Client: The target is a response regulatory domain-containing protein from Candidatus Portnoybacteria: MIKILFVEDEPNHIEIYRTKLMQEGFDFVAAKTGEEAIPMIKVEKPDLILLDILLPGEKNGIDVLIKLKEDSTTKNIPIIVFTNFDEKEFREQASDLGANDFVLKSNVTPGQMVKKIREALGQKAEK

The starting design is a 65-residue minibinder: KKVVFTFPEEVSPIFARAITNMVNEAARERIKRGDYTEEEAPDLTVNVMRQQAGDFGVGFEYEVV

A model of the two together, with the target as the first chain:
């Protein structure tokens, strides 16, 4: 079963995406801080990561992205930045660091997000 | 103005609150960035709920107050 890990602290978004992704046949786990996300990714070994930039604590989503792309065990996991934090600098930085997509939460429905997840997973399979 | 959503009994209160909050947030962000005006907010909010609840096959009623 394909496992999606969502790095997100907001409980309403977690509940909606858990419901939708489980309906679509995915396993789902959530990490609520950048600090929690890194060890959880190594234990859970997700097939794709949804990553919010705005996270509580010391590490924001860009910090998490940097760490994941530096580590040979996690750098090939597809990452979609999934956030309402729409600053041009961070969008460009995410792309430069190798994020597979940058998606504004306000621009998509959960069903549209599933399509983007499947697209990113298909790109990994083509490698 | 404000939109109040009502869901069928089989929809859990947790889901109803979560989707309502997410819909309201999505509408607010679209207005904040200038895609829609404040006067358009009720219609936008209803349209966003129609799209998002539709993804789950969930119907709803609404009232603009």
């Amino acid at each position: 079963m394909i496992k999606i890990l969502f790095v997100e602290d907001e409980p309403n978004h977690i509940e909606i995406y858990r419901t939708k992704l489980m309906q679509e046949g995915f396993d789902f786990v959530a990490a609520k801080t950048g600090e929690e996300a890194i060890p959880m990714i190594k234990v859970e070994k997700p097939d794709l990561i949804l990553l919010d930039i705005l996270l509580p604590g010391e590490k924001n989503g860009i910090d998490v992205l940097i760490k994941l792309k530096e580590d040979s065990t996690t750098k090939n996991i597809p990452i979609i930045v999934f956030t309402n934090f729409d600053e041009k600098e961070f969008r460009e930085q995410a792309s430069d660091l190798g994020a597979n997509d940058f998606v504004l939460k306000s621009n998509v429905t959960p069903g549209q997000m599933v399509k983007k997840i499947r697209e990113a997973l298909g790109q990994k399979a083509e490698k | 103005k404000k939109v109040v959503f009502t869901f069928p009994e089989e929809v859990s209160p947790i889901f109803a609150r979560a989707i309502t909050n997410m819909v309201n947030e999505a509408a607010r962000e679209r207005i904040k960035r200038g895609d829609y005006t404040e006067e358009e907010a009720p219609d936008l909010t209803v349209n966003v709920m129609r799209q998002q609840a539709g993804d789950f096959g969930v119907g709803f009623e609404y009232e603009v107050v």

Where do they meet?

Consultant: Binder helix 1 runs along the target helix bearing N12, H13, E15, I16 and T19, and reaches target S106 and N107. Binder helix 2 meets target K20 and the stretch from T109 to G111. All structures and binding changes here are computational predictions, not observations.

Client: What does the replacement Q52S do? Binder Q52, in helix 2, rests against target T109 and P110.

Consultant: The mutant ranks higher and becomes the incumbent, the design on which further replacements are made. Serine only grazes those residues, so the contacts don't explain the gain.

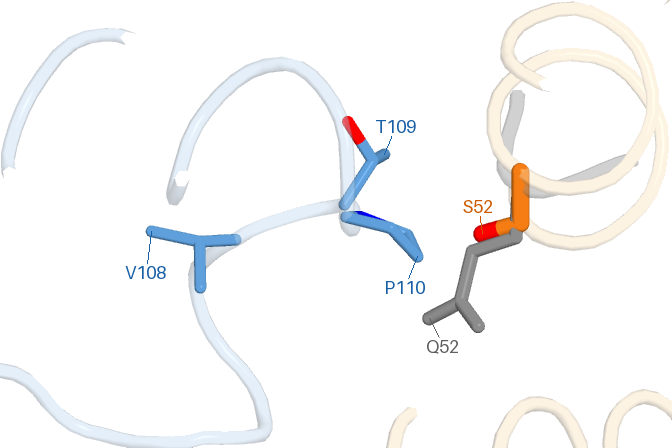
Q52S beside target V108, T109 and P110, with the old side chain gray, the new one orange and target residues blue. Only one of the repeated predictions is pictured each time, with dashes for its possible hydrogen bonds; the discussion ignores those that don't recur across predictions.

Client: What about M22Y, E25L and D55Q? In helix 1, M22 touches target H13, I16 and P110, and E25 hydrogen-bonds to target N84. In helix 2, D55 hydrogen-bonds to target T109 and the G111 backbone, and through its own backbone to target K20.

Consultant: Predicted affinity falls sharply, and the binder has no reliable placement. Disturbing the aspartate's bonds may contribute, but no replacement is isolated.

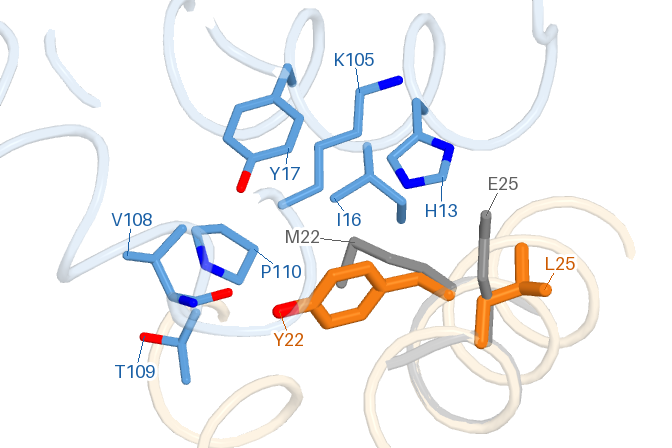
M22Y and E25L laid onto the earlier pose, near target H13, I16, Y17 and P110.

Client: And I19L, S52D and D55S? Binder I19, in helix 1, touches target I16, S52 grazes target T109 and P110, and D55 bonds as before.

Consultant: This mutant ranks far lower, with no dependable pose. Serine may be too short to reproduce the bonds of D55, though the other replacements could also matter.

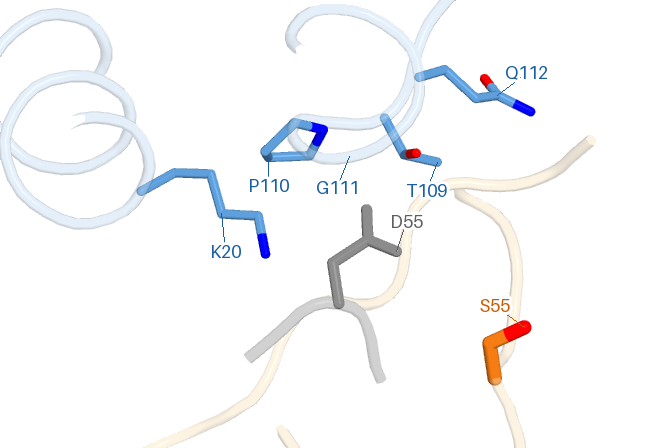
D55S laid onto the earlier pose, near target K20, T109 and G111.

Client: How does F56L fare? The ring, in helix 2, sits among target I16, T19, K20, Q23 and P110.

Consultant: It is strongly disfavored by the calculation. Leucine keeps these neighbors except Q23, while binder Q51 gains target T109 and binder I14 loses target E15. A smaller, branched side chain probably fills this space less well than a flat ring.

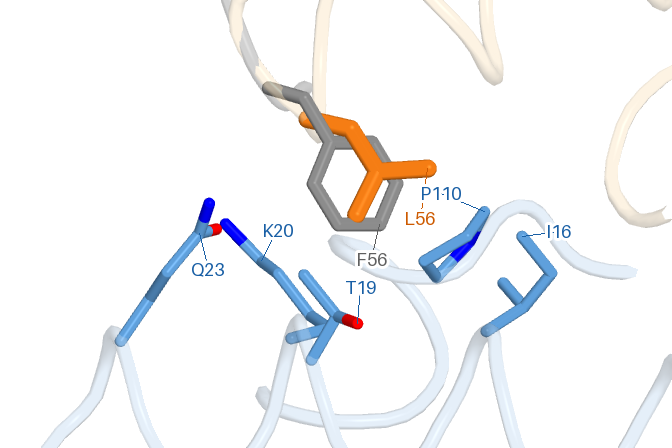
F56L among target I16, T19, K20, Q23 and P110.

Client: What comes of A18F, E25D and A26E, all in helix 1? Binder A18 nestles against target N12, E15 and I16. E25 bonds to target N84, and A26 touches target S106.

Consultant: The mutant ranks much lower, and its position on the target is uncertain. A bulky ring may not fit where alanine sits so snugly, but the other two replacements could share the blame.

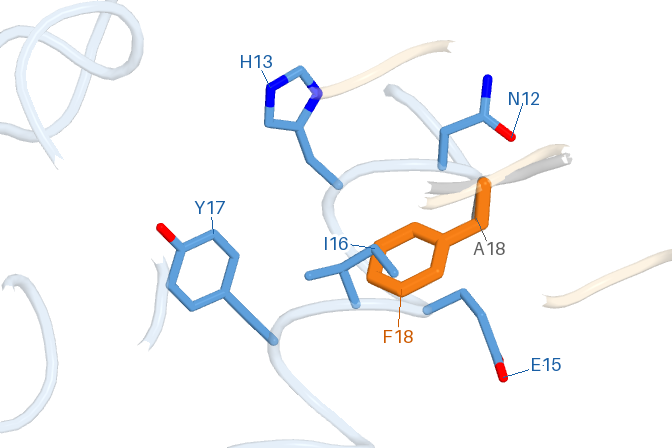
A18F laid onto the earlier pose, near target N12, E15 and I16.

Client: Suppose I14V, A26V and S52W come together. In helix 1, I14 touches target E15 and A26 touches target S106, while S52 in helix 2 skims target T109 and P110.

Consultant: Predicted affinity rises, and all three pass into the new incumbent. The valines keep the same partners, and tryptophan lies against target I16, T109 and P110. Binder M22, D55 and F56 lose packing with target P110, G111 and Q23, respectively. The large ring plausibly buries more nonpolar surface, but its share of the gain is unknown.

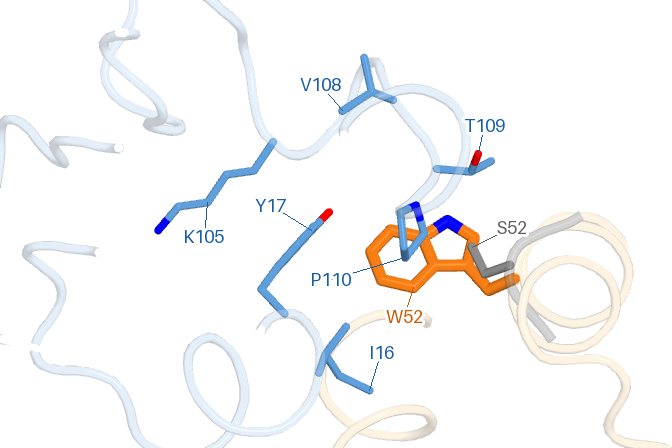
S52W near target I16, T109 and P110.

Client: What happens with F15M? Binder F15, in helix 1, covers target I16 and T19.

Consultant: The mutant ranks lower. Methionine keeps only T19. Binder V14 and A18 lose target E15, and A18 trades packing against target N12 for a backbone hydrogen bond. The ring may help seat this end of the helix.

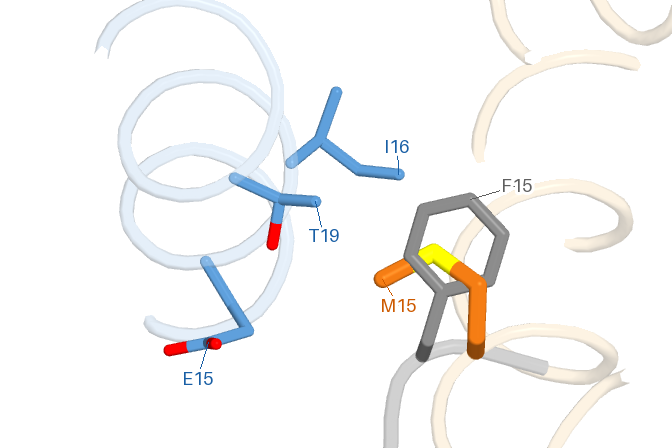
F15M beside target E15, I16 and T19.

Client: Consider A18G, E25A and D55A. Binder A18 still rests against target N12, E15 and I16. E25 now hydrogen-bonds to target H13, and D55 to target K20, T109 and G111.

Consultant: The calculation strongly disfavors them and yields no trustworthy pose. Alanine side chains cannot hydrogen-bond and glycine tends to loosen helices, so several causes are possible.

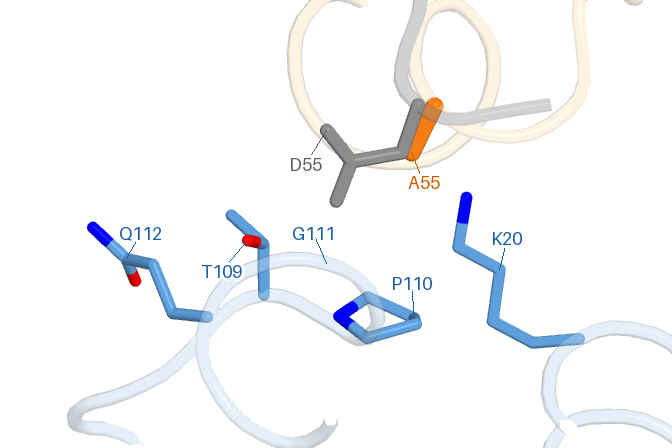
D55A near target K20, T109 and G111.

Client: What of N21A with R30Q, both in helix 1? N21 touches target N12, and R30 hydrogen-bonds to the backbone of target S106.

Consultant: Predicted affinity is about unchanged, so the incumbent stays. Alanine retains the contact and glutamine the bond, suggesting that neither original side chain is essential.

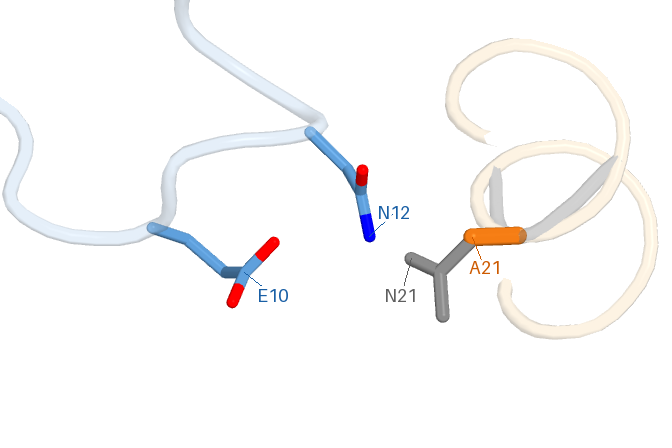
N21A beside target E10 and N12.

Client: And F56S? The ring currently contacts target I16, T19, K20 and P110.

Consultant: Predicted affinity falls steeply. Serine makes no lasting contact, and binder M22 loses target I16. As with leucine, the likely cost is poorer filling of a largely nonpolar space.

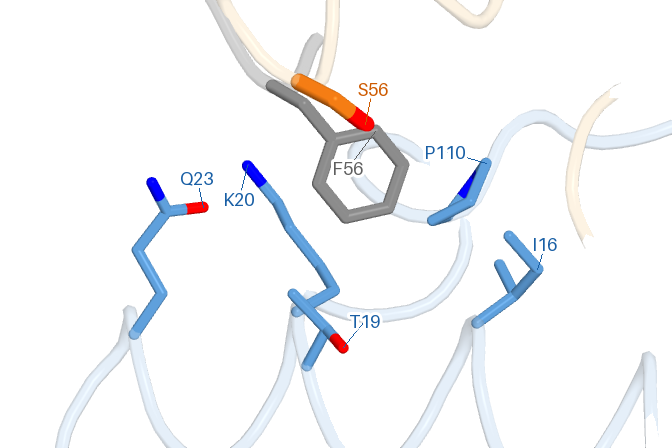
F56S among target I16, T19, K20 and P110.

Client: How about M22G, E25H and R33M in helix 1? M22 touches target N12, H13 and I16, E25 bonds to target H13, and R33 bonds to target S106 and N107.

Consultant: This mutant ranks far lower. Glycine hardly reaches target I16, which binder F15 and I19 lose, and M33 has no stable partner. Histidine bonds to and rests against target N84, apparently too little to offset the losses.

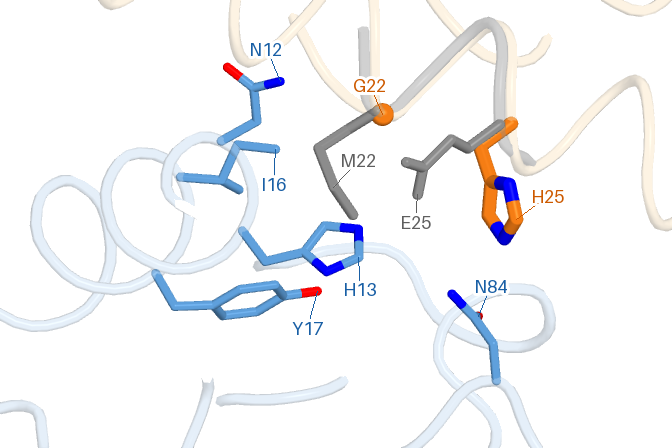
M22G and E25H near target H13, I16 and N84.

Client: What do R30F and W52Y do? R30 bonds to the target S106 backbone, and W52 covers target I16, T109 and P110.

Consultant: The mutant ranks about level and is not carried forward. Phenylalanine merely brushes target S106 and N107. Tyrosine keeps T109 and P110 and bonds to the target V108 backbone, while binder M22 gains target Y17. Gains and losses may cancel.

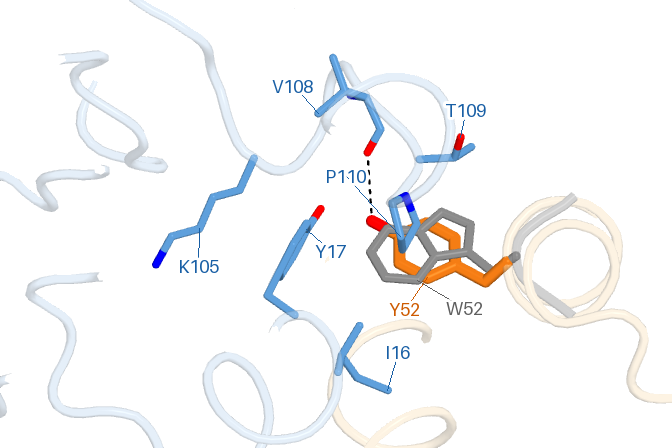
W52Y near target I16, V108, T109 and P110.

Client: Take I19Q, where the isoleucine leans on target I16.

Consultant: It is disfavored by the calculation. Glutamine still reaches I16, but binder M22 no longer does. A polar amide probably suits this hydrophobic patch less well.

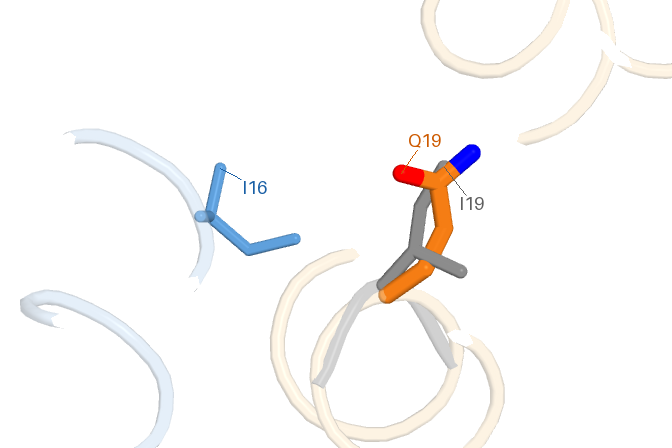
I19Q beside target I16.

Client: And V14N with W52Q? V14 touches target E15, and W52 spans target I16, T109 and P110.

Consultant: Predicted affinity falls. Asparagine has no persistent contact, and glutamine keeps only P110. Binder M22 gains target P110, and binder E29 shifts from target S106 to N84. Reduced nonpolar coverage at either replaced position could be responsible.

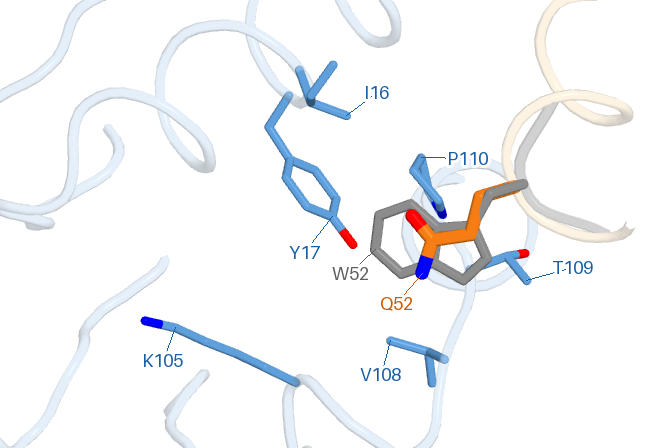
W52Q near target I16, T109 and P110.

Client: What about R30Y, R33L and F56A? R30 bonds to target S106, R33 to target S106 and N107, and F56 touches target I16, T19, K20 and P110.

Consultant: They are heavily disfavored. Tyrosine preserves the backbone bond, but leucine loses contact and alanine only skims target Q23. Binder D55 gains packing against target T109, while binder M22 loses target I16. Given the single replacements at 56, removing that ring probably accounts for much of the drop.

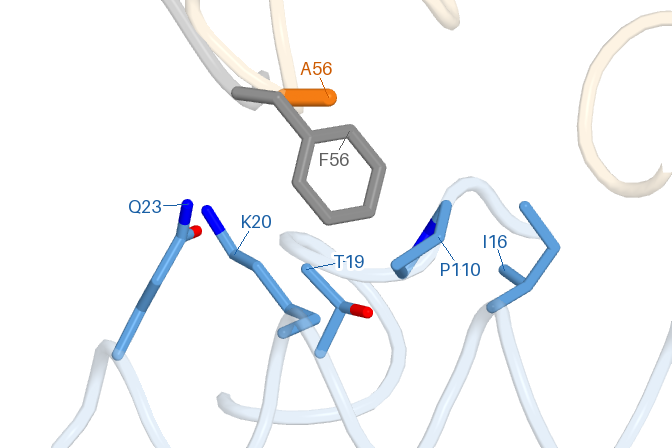
F56A among target I16, T19, K20, Q23 and P110.

Client: How do M22F and G54D fare? M22 touches target N12, H13 and I16, while G54, in helix 2, has no regular target partner.

Consultant: Predicted affinity rises sharply, making this the incumbent. Phenylalanine lies against target H13, I16, Y17 and K105, while D54 stays out of contact. The ring may fill the site better, but replacing glycine could also steady helix 2, and the effects are not separated.

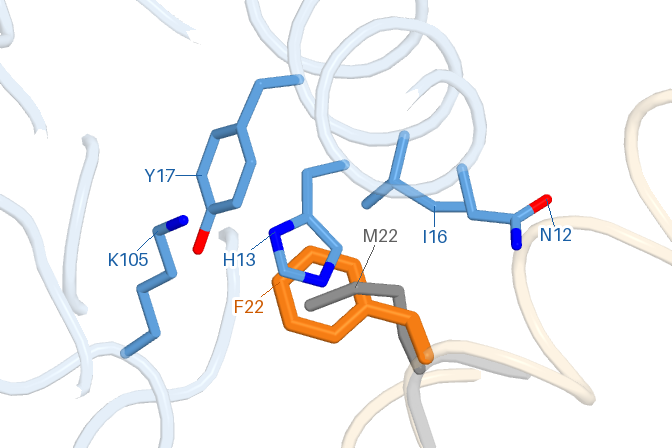
M22F among target H13, I16, Y17 and K105.

Client: And V26Q with D55G? V26 touches target S106, and D55 bonds to target K20, T109 and G111.

Consultant: The mutant ranks far lower, without a credible pose. Glycine removes the aspartate's bonding side chain, a likely cause, although glutamine might also crowd target S106.

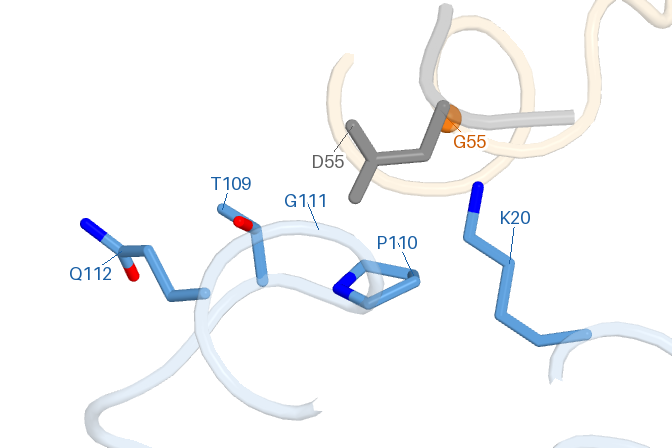
D55G near target K20, T109 and G111.

Client: Which design is best overall?

Consultant: The incumbent carrying I14V, M22F, A26V, Q52W and G54D. It ranks far higher than the start, and its interface is predicted with confidence: KKVVFTFPEEVSPVFARAITNFVNEVARERIKRGDYTEEEAPDLTVNVMRQWADDFGVGFEYEVV

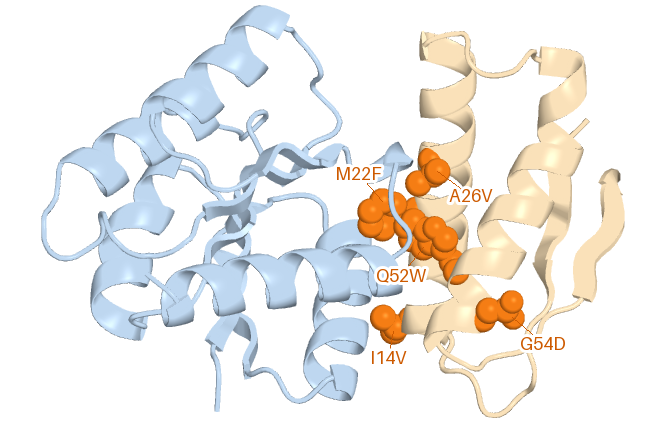
The final complex, with the target pale blue, the binder pale orange and side chains that differ from the start as orange spheres.

Client: What does this target want from a binder?

Consultant: The predictions favor hydrophobic coverage around target I16 and P110. Single replacements support phenylalanine at binder positions 56 and 15, and nonpolar isoleucine at 19. Aromatic rings at 22 and 52 also appear favorable, though both arrive alongside other replacements.

Among polar contacts, the predictions favor keeping binder D55 against target T109 and G111, and R33 against target S106 and N107. Every mutant replacing either ranks far lower, as do those replacing binder A18 or E25, but none of these positions is changed alone. Binder positions 21 and 30 look more tolerant. The calculation argues against shrinking F56, putting a polar side chain at 19, or introducing glycine on the contacting faces of the helices.